The surface that the binder covered on Endonuclease V, from the TACK group of archaea, was built mainly from helices, with a short strand and an adjoining loop along one side. It combined aromatic and aliphatic side chains with several lysines and arginines. The binder was an 83-residue miniprotein that met this surface with its second and fifth helices and the loop following each.

Target sequence: MGDRALRSLRAPEWFSIEKARRAQSLLAKRVITKDMLPEDIKYVGGADIAYAGDKALAAAVVMDFDTMELVDHAIYKCRVIFPYVPTLLSFREAWPVSQAILSLKVKPDVVLIDGQGLAHPYRLGLASHVGVVLDIPTIGVAKKKLCGIIGKYKDHWAPIMDRGEVIGAALITRKGANPIFVSIGHKVSLERAIEIVLKSCRGHKLPEPIRAAHNMATRAARRGIWHQSS

Starting binder sequence: MEELVRNIDVDKAVLVLQLFFEAYEMNPELKKIVDEALEAYKKGDKEKFKEALRRLFKKIKDPKDLKYIVNVMRKLNDTPEDT

Predicted structure:
Amino acid sequence: MGDRALRSLRAPEWFSIEKARRAQSLLAKRVITKDMLPEDIKYVGGADIAYAGDKALAAAVVMDFDTMELVDHAIYKCRVIFPYVPTLLSFREAWPVSQAILSLKVKPDVVLIDGQGLAHPYRLGLASHVGVVLDIPTIGVAKKKLCGIIGKYKDHWAPIMDRGEVIGAALITRKGANPIFVSIGHKVSLERAIEIVLKSCRGHKLPEPIRAAHNMATRAARRGIWHQSS
Amino acid sequence: MEELVRNIDVDKAVLVLQLFFEAYEMNPELKKIVDEALEAYKKGDKEKFKEALRRLFKKIKDPKDLKYIVNVMRKLNDTPEDT
């Protein structure tokens, strides 16, 4: 009883939401949509996050871009108390995901992050948030569209349109499967992001760095529950 | 880092303190410093706010935590407002 009362005194929810929106708007202005990657990339990263109760387990991986062999990985665990607010999820996840990426010993040229980049109502999904804060190239890869309207397909992809601008792509990575949704995170063009994601797929709908990060995050979340009970 | 603190827009720095330290479980010692900074901010005492911020940065032991917080503050500070 008293602990919940004390937590409610930290800040009114409307106050925190307003400040989060202001920070979101400022960070979104820093997104770079120009391709700043080297012509030949050697390492591609992946990042995802899973939960076990109030604990977040973020995983980051590095894979050889040509072979998709795992080169490095890192796990970061923390408690998350930020309330869930639609379109502000990145404030809940950016820090633990960033810490996992910063813990990598091998530096990736670009990181695929499970989530949206610019394909977001406020143009700052998790991938853009992390990319701007860490000042690294990032690409958002999501299983579901968050906003916008899918345009006409040209071969294997279609633009996602929102308020007169292209914010991402619906991308078919496996014949007969539903598309995945790719968007610029930071310091990558949309065309280059599509290319990197396609070249990172190995017969599955999702690219290998995302699959590896997801598996590690979920395994770490399960192990965290096990260790707590023992 | 001292250059950032010396030239920081206090309103933007407060955004980071509230969002980050409200979002994650924090060390009680760090919490006290953050509360002191926010009280200075409410009173309009920019110099006391900056001094609390310097103490906070010295107390954050994990260099990756410090790097993240400093990076967020720098990006916000360097971004002009539209209105």
């Amino acid at each position: 009883m008293g602990d919940r009362a004390l937590r409610s005194l930290r800040a009114p929810e409307w106050f925190s939401i307003e400040k989060a929106r202001r920070a979101q708007s400022l960070l979104a202005k820093r997104v770079i949509t120009k391709d700043m990657l080297p012509e030949d990339i050697k390492y591609v990263g992946g990042a995802d996050i899973a939960y076990a109760g109030d604990k977040a387990l973020a995983a980051a991986v590095v894979m050889d871009f040509d072979t998709m062999e795992l080169v490095d990985h890192a796990i970061y665990k923390c408690r998350v108390i930020f309330p869930y607010v639609p379109t502000l999820l990145s404030f809940r996840e950016a820090w633990p995901v960033s810490q996992a990426i910063l813990s990598l010993k091998v530096k990736p040229d670009v990181v695929l992050i499970d989530g949206q980049g610019l394909a977001h109502p406020y143009r700052l999904g998790l991938a853009s948030h992390v990319g701007v804060v860490l000042d690294i190239p990032t690409i958002g890869v999501a299983k579901k569209k968050l906003c916008g309207i899918i345009g006409k397909y040209k071969d294997h992809w279609a633009p996602i349109m929102d308020r007169g601008e292209v914010i991402g792509a619906a991308l078919i990575t496996r014949k007969g499967a539903n598309p995945i949704f790719v968007s610029i995170g930071h310091k990558v063009s949309l065309e280059r992001a599509i290319e990197i994601v396609l070249k990172s797929c190995r017969g599955h709908k999702l690219p290998e760095p995302i699959r590896a990060a997801h598996n590690m995050a979920t395994r770490a979340a399960r192990r965290g529950i096990w260790h707590q009970s023992s | 880092m001292e250059e950032l603190v010396r030239n920081i827009d206090v309103d933007k720095a407060v955004l980071v303190l509230q969002l980050f330290f409200e979002a994650y479980e924090m060390n009680p010692e760090l919490k006290k410093i953050v509360d002191e900074a926010l009280e200075a901010y409410k009173k309009g005492d920019k110099e006391k706010f900056k001094e609390a911020l310097r103490r906070l940065f010295k107390k954050i032991k994990d260099p990756k935590d410090l790097k993240y917080i400093v990076n967020v503050m720098r990006k916000l500070n360097d971004t002009p407002e539209d209105t």

In the starting model, the binder's second helix lay against target residues from Lys19 to Leu26, and the following loop reached target Arg79, Ile81, Phe82 and Trp95. The fifth helix ran from target Leu102 past Val133 to Arg30. All structures and outcomes described here were computed predictions, with no affinity measurements behind them. Each mutant was made from, and compared with, the incumbent, meaning the best design up to that point.

The first mutant, Y24I/L76F, lowered predicted affinity. Binder Tyr24 had rested against target Val80, Trp95 and Pro96 while hydrogen bonding to the backbone of Phe91 and Arg92, and binder Leu76 had met target Ala23, Leu26 and Leu27. Isoleucine lacks the ring and hydroxyl of tyrosine, and phenylalanine needs more room than leucine. Either change could have mattered, but the mutant could not be placed reliably on the target.

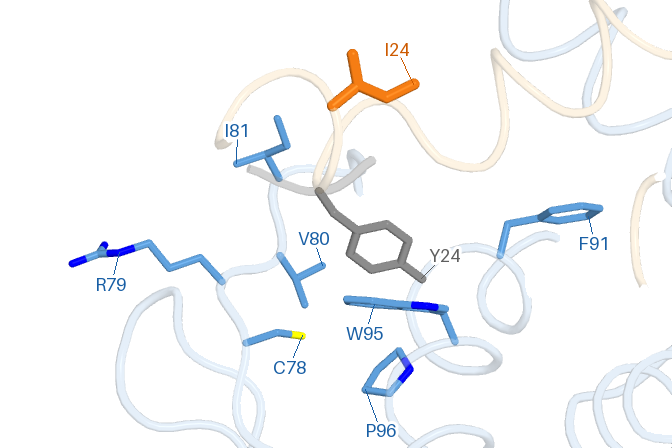
Y24I, with the mutant laid onto the earlier pose, showing the old side chain in gray, the new one in orange and target residues, including Val80, Phe91 and Trp95, in blue. Dashes in these pictures mark polar contacts in a single prediction; the description keeps to bonds found in a majority of the models.

With E22D/E25Y, predicted affinity fell sharply. Binder Glu22 had only grazed the target, whereas Glu25 had formed a salt bridge with target Arg79, which a neutral tyrosine cannot make. Losing that charge pair was one possible cause, although the modelled complex was uncertain and the substitutions were not separated.

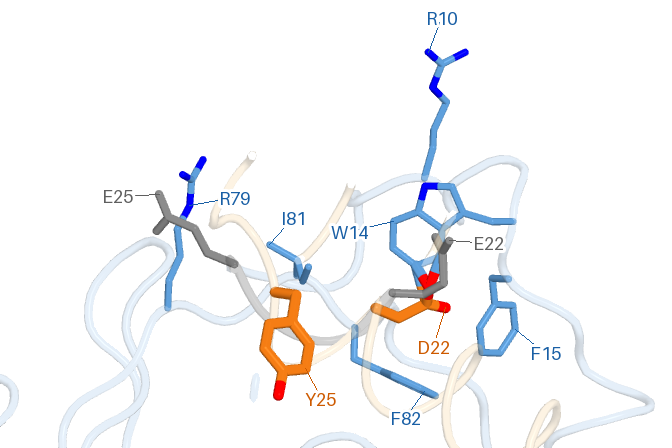
E22D/E25Y with target Arg10, Arg79, Ile81 and Phe82.

A23L/Y24W was predicted to be deleterious. Binder Ala23 had been held close to target Ile81 and Phe82 by hydrogen bonds between backbones, next to the site occupied by binder Tyr24. Enlarging both side chains may have crowded this closely fitted loop, but no dependable structure was available to show it.

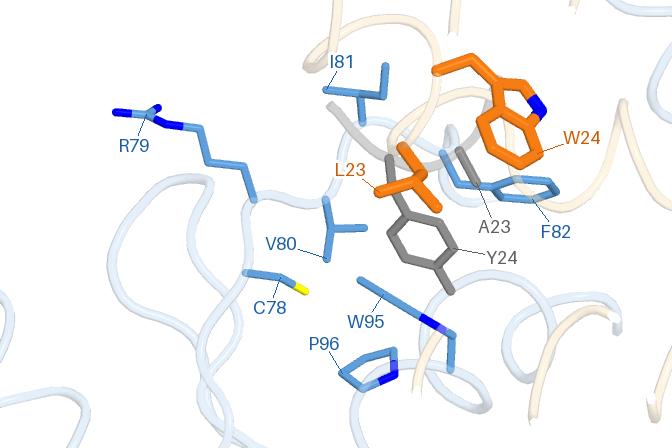
A23L/Y24W, superimposed on the earlier pose, with target Val80, Ile81, Phe82 and Trp95.

Y68L produced a large predicted loss. Binder Tyr68, in the fifth helix, had lain among target Ala94, Trp95, Ser98 and Val133, and without it the binder's position became uncertain. Leucine is hydrophobic but shorter and not flat, which suggested that this site needed the reach or shape of tyrosine.

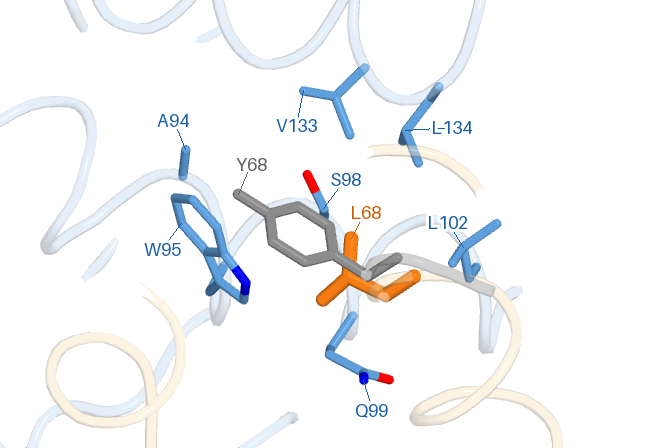
Y68L with target Ala94, Trp95, Ser98 and Val133.

D65A raised predicted affinity greatly, and the mutant became the incumbent. Binder Asp65, also in the fifth helix, had made only marginal contact with target Tyr76, Trp95 and Gln99, whereas the alanine settled against Trp95. The gain plausibly came from replacing a carboxylate, which is costly to shield from water, with a methyl group suited to an indole ring. Alanine also favors a helix more than aspartate does.

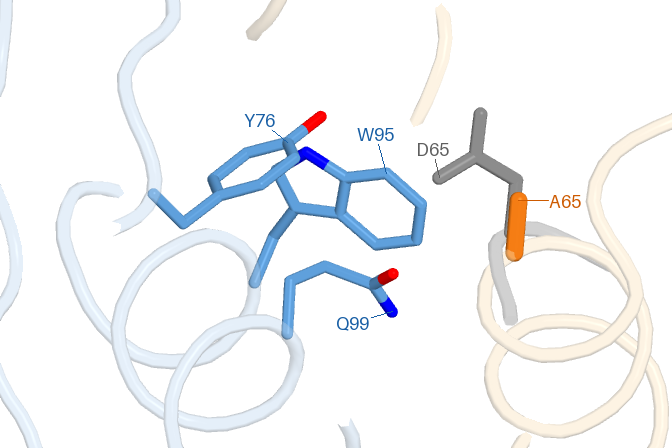
D65A with target Tyr76, Trp95 and Gln99.

On this background, Y24F was predicted to destabilize the complex severely. Binder Tyr24 had contacted target Cys78, Val80 and Trp95 and hydrogen bonded to the backbone of Phe91 and Arg92, but the phenylalanine held no consistent contact, and nearby binder residues changed partners. Since only the hydroxyl was removed, its hydrogen bonding probably anchored this arrangement of the loop.

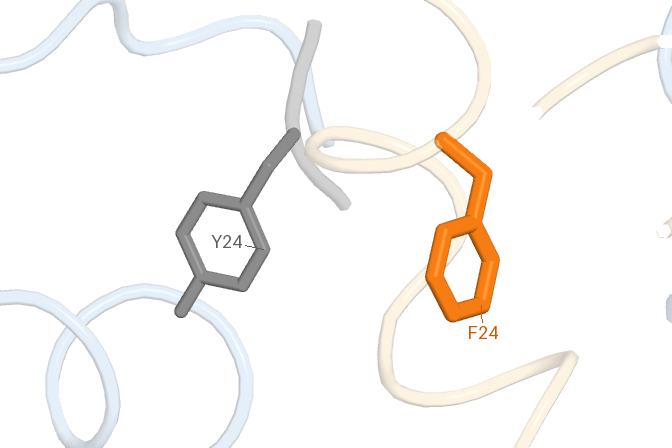
Y24F, with the old binder laid onto the new pose and no target residue near enough to be drawn.

Y68I/V72W decreased predicted affinity by a wide margin. Binder Ile68 kept target Trp95 and Ser98 but exchanged Ala94 and Val133 for Gln99 and Leu102. Binder Trp72 reached target Leu27, Phe91 and His129 in addition to Val133, the valine's partner. Broader contact thus did not mean a better fit. Removal of the tyrosine was a likely cause, given Y68L, though the bulky tryptophan may have contributed.

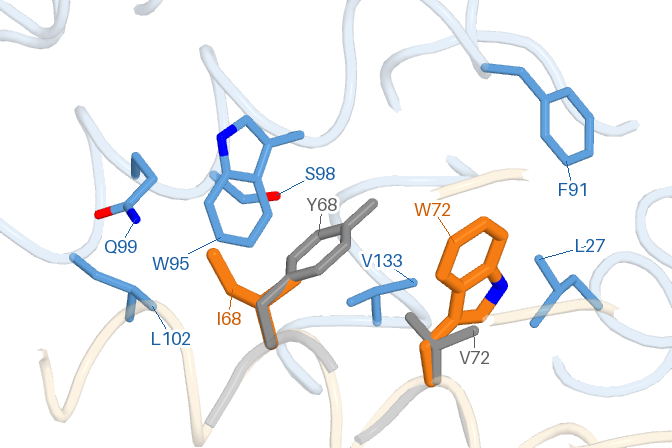
Y68I/V72W with target Leu27, Phe91, Trp95, Leu102 and Val133.

Q18E/F21P was predicted to be beneficial, and both substitutions were carried forward. At binder position 18, in the second helix, a hydrogen bond to target Lys19 became a salt bridge. In the loop, binder Phe21 had lacked a stable partner, while Pro21 lay against target Ile81, and binder Phe20 moved from target Trp95 to Phe91. Charge pairing and a loop stiffened by proline were both reasonable explanations, and their shares could not be distinguished.

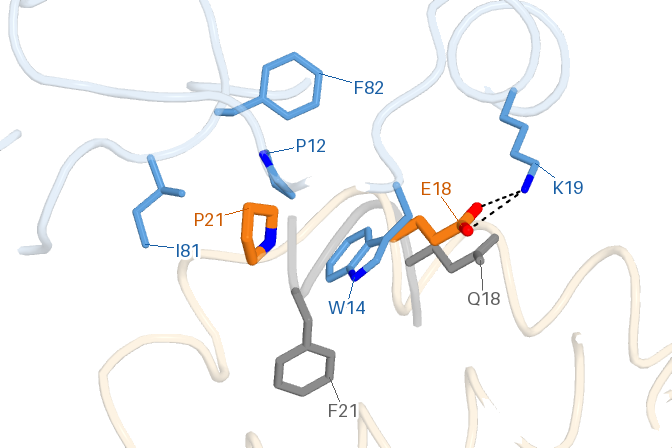
Q18E/F21P with target Trp14, Lys19, Ile81 and Phe82.

V72F left predicted affinity about where it was and was not retained. The larger binder side chain kept target Val133 and extended to Leu27, while binder Phe20 returned from target Phe91 to Trp95. There appeared to be room for a ring at this position, but no net reward for supplying one.

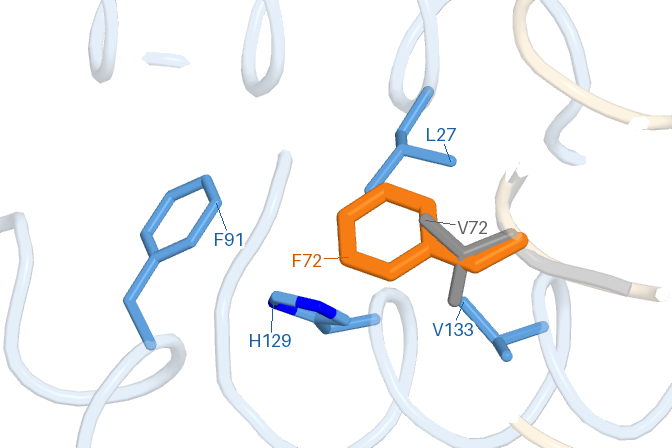
V72F with target Leu27, Phe91, His129 and Val133.

For K64S/K75M, predicted affinity decreased. Binder Lys64 had contacted target Leu102 and Ser103 and hydrogen bonded through its backbone to Gln99, and serine kept only Leu102. Binder Met75 preserved the contact with target Val132 and removed a positive charge near Arg30, but gave up the salt bridge to Asp135. The interactions lost at one or both positions apparently outweighed any relief from repulsion.

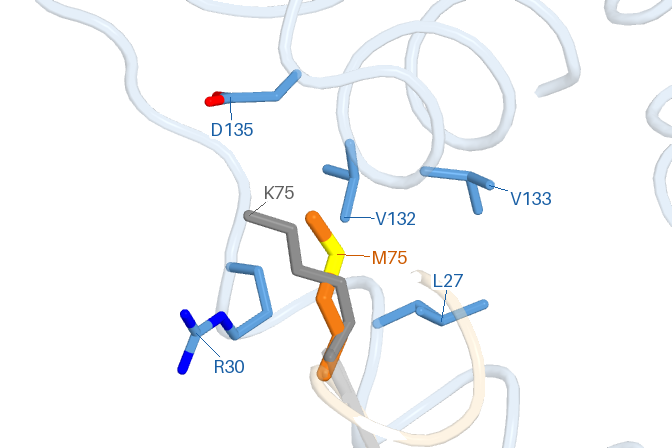
K75M with target Arg30, Val132 and Asp135.

M26E was predicted to be neutral, so the incumbent stood. Binder Met26 had only brushed target Arg79, and the glutamate formed a salt bridge with it. Such a pair on a loop may gain little more than it costs in lost hydration and mobility.

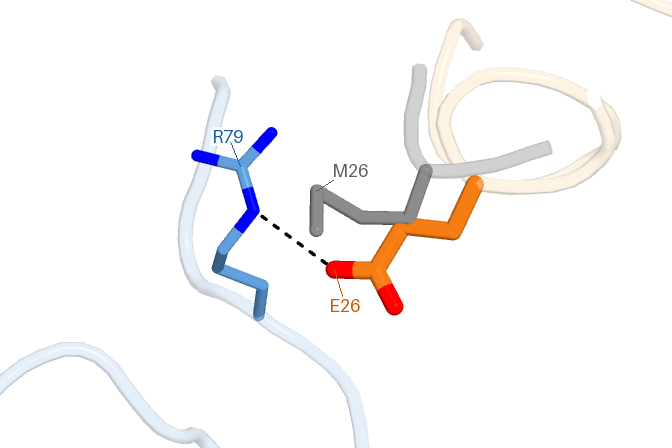
M26E with target Arg79.

F20T brought a predicted gain and gave the next incumbent. Binder Phe20 had leaned on target Phe91, whereas the threonine met Trp95. Binder Leu19 also gained contact with target Phe82, and binder Glu22 with target Cys78, although binder Glu81 lost its packing against target Arg22. The smaller side chain may have allowed the surrounding loop to sit more closely on the target.

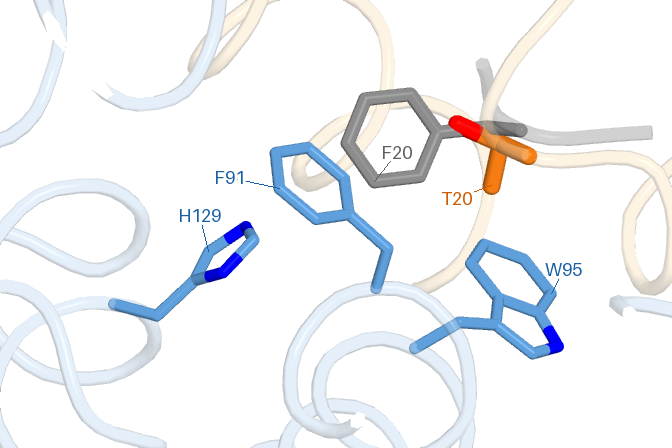
F20T with target Phe91, Trp95 and His129.

A65N/T79Y was predicted to destabilize the complex. Binder Asn65 still touched target Trp95, but returned a polar group to the place where alanine had outperformed aspartate. Near the binder's C terminus, Thr79 had fitted against target Leu26, Lys29 and Arg30, while tyrosine scarcely reached Arg30. The hydrogen bond from binder Pro80 to target Lys29 and the salt bridge from binder Glu81 to target Arg22 also disappeared, despite new contacts with target Arg30 nearby. Either substitution could have been responsible.

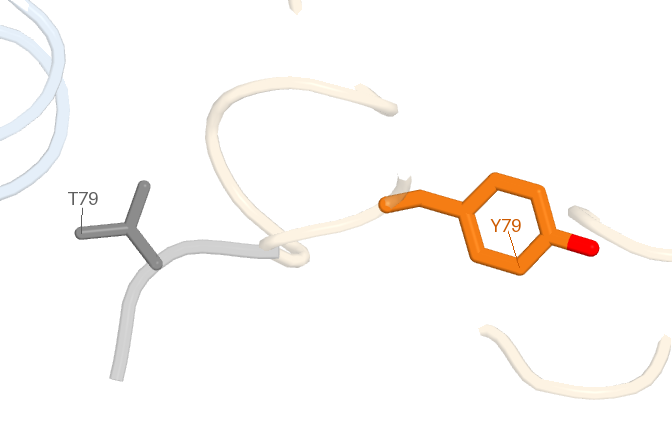
T79Y, with the old binder superimposed on the new pose and no target residue within drawing distance.

E25D/K64R made no appreciable difference to predicted affinity and was set aside. Binder Asp25 stayed against target Ile81 and added a salt bridge to Arg79. Binder Arg64 kept the lysine's contacts and added a hydrogen bond to target Ser103. Both substitutions conserved charge, and the extra polar contacts brought no evident benefit in combination.

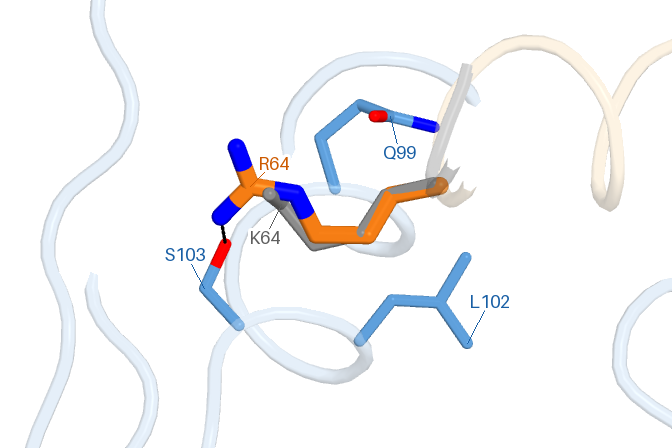
K64R with target Gln99, Leu102 and Ser103.

With D11Y, predicted affinity fell steeply. Binder Asp11, in the second helix, had made only glancing contact with target Arg22, and the mutant had no trustworthy placement, so the contacts did not explain the result. A negative charge may have been useful near this basic target helix, or the ring may have been hard to accommodate.

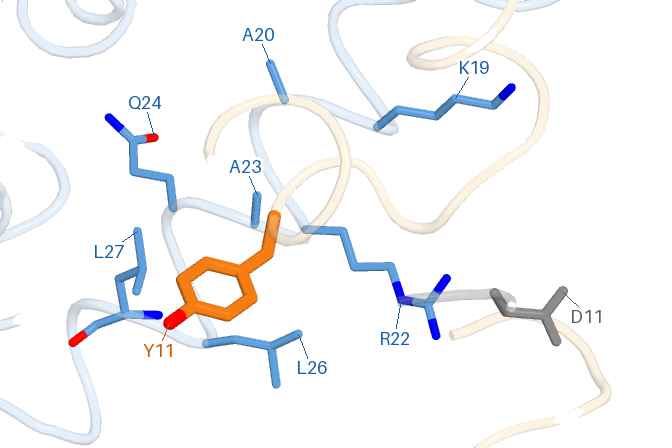
D11Y, laid onto the earlier pose, with target Lys19, Arg22, Ala23 and Leu26.

E22W was predicted to be neutral and did not displace the incumbent. By this stage binder Glu22 lay against target Cys78, Ile81 and Trp95 and hydrogen bonded to the backbone of Ile81 and Phe82. Tryptophan added packing with target Phe82 and Arg92 and bonded to the backbone of Arg79 instead, in what seemed an even exchange.

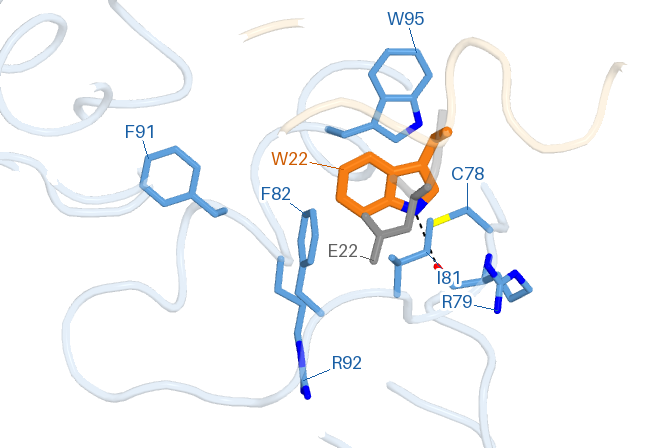
E22W with target Cys78, Arg79, Ile81, Phe82 and Trp95.

E22M likewise left predicted affinity essentially unchanged and was not kept. The binder's methionine contacted target Ile81, Phe82 and Trp95 without the glutamate's hydrogen bonds. Nonpolar contact could apparently stand in for polar bonding at this position.

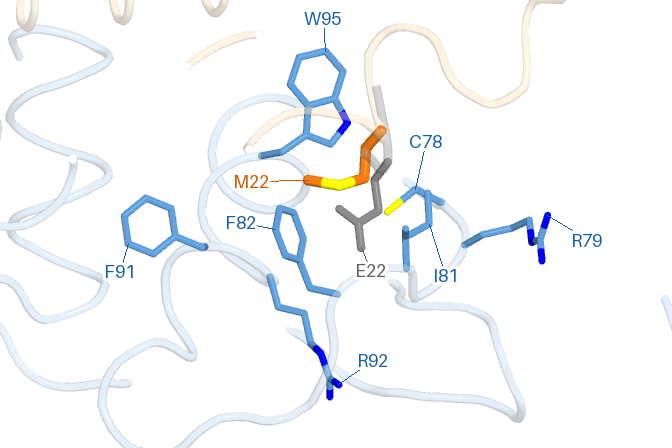
E22M with target Ile81, Phe82 and Trp95.

Y68A was predicted to be strongly deleterious. A methyl group could hardly fill the space that binder Tyr68 had occupied among target Ala94, Trp95, Ser98 and Val133. The mutant yielded no reliable structure, but its outcome agreed with the other replacements of this tyrosine.

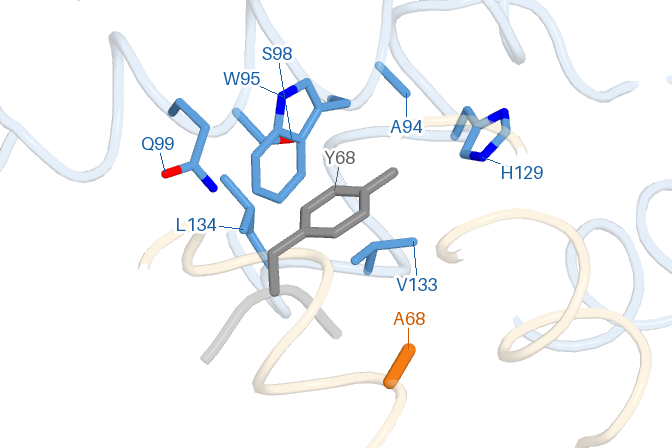
Y68A, superimposed on the earlier pose, with target Ala94, Trp95, Ser98 and Val133.

The best design of the series was therefore Q18E/F20T/F21P/D65A, whose predicted affinity stood far above that of the starting binder and whose interface was modelled with confidence.

Final binder sequence: MEELVRNIDVDKAVLVLELTPEAYEMNPELKKIVDEALEAYKKGDKEKFKEALRRLFKKIKDPKALKYIVNVMRKLNDTPEDT

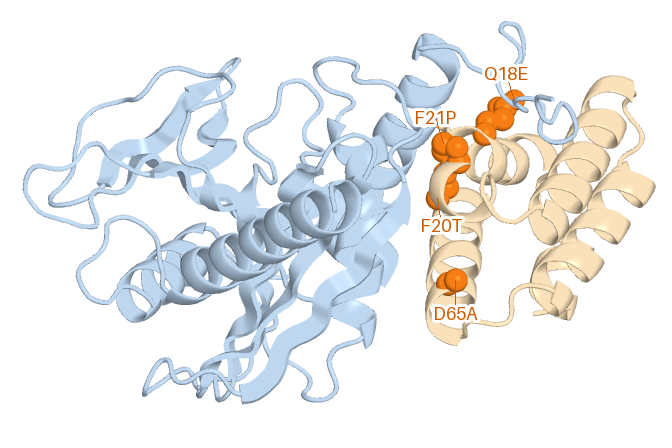
The whole final complex, with the target in pale blue, the binder in pale orange and the side chains that differ from the start as orange spheres.

Taken together, the predictions favored a binder fitted closely around target Trp95, which binder Thr20, Glu22, Ala23, Ala65 and Tyr68 all contacted in the final model. In the binder's fifth helix, they favored tyrosine at position 68 over every aliphatic replacement tried, and a small nonpolar residue at 65. In the loop, they preferred threonine to phenylalanine at 20, and proline at 21 together with a glutamate at 18 facing target Lys19. Binder Tyr24 was best retained, although its replacements were all tested before the loop's contacts rearranged, and it was not among the final interface contacts.

Elsewhere, the predictions favored keeping binder Asp11 and, on the weaker evidence of paired substitutions, a long basic residue at 64, a lysine at 75 opposite target Asp135, leucine at 76 and threonine at 79. Binder position 22 accepted glutamate, methionine or tryptophan, and position 72 accepted valine or phenylalanine, while added salt bridges to target Arg79 gave no predicted advantage. The changes to avoid in the binder were removing the ring of Tyr68 or the hydroxyl of Tyr24, placing tyrosine at position 11, and setting a carboxylate at position 65 beside target Trp95.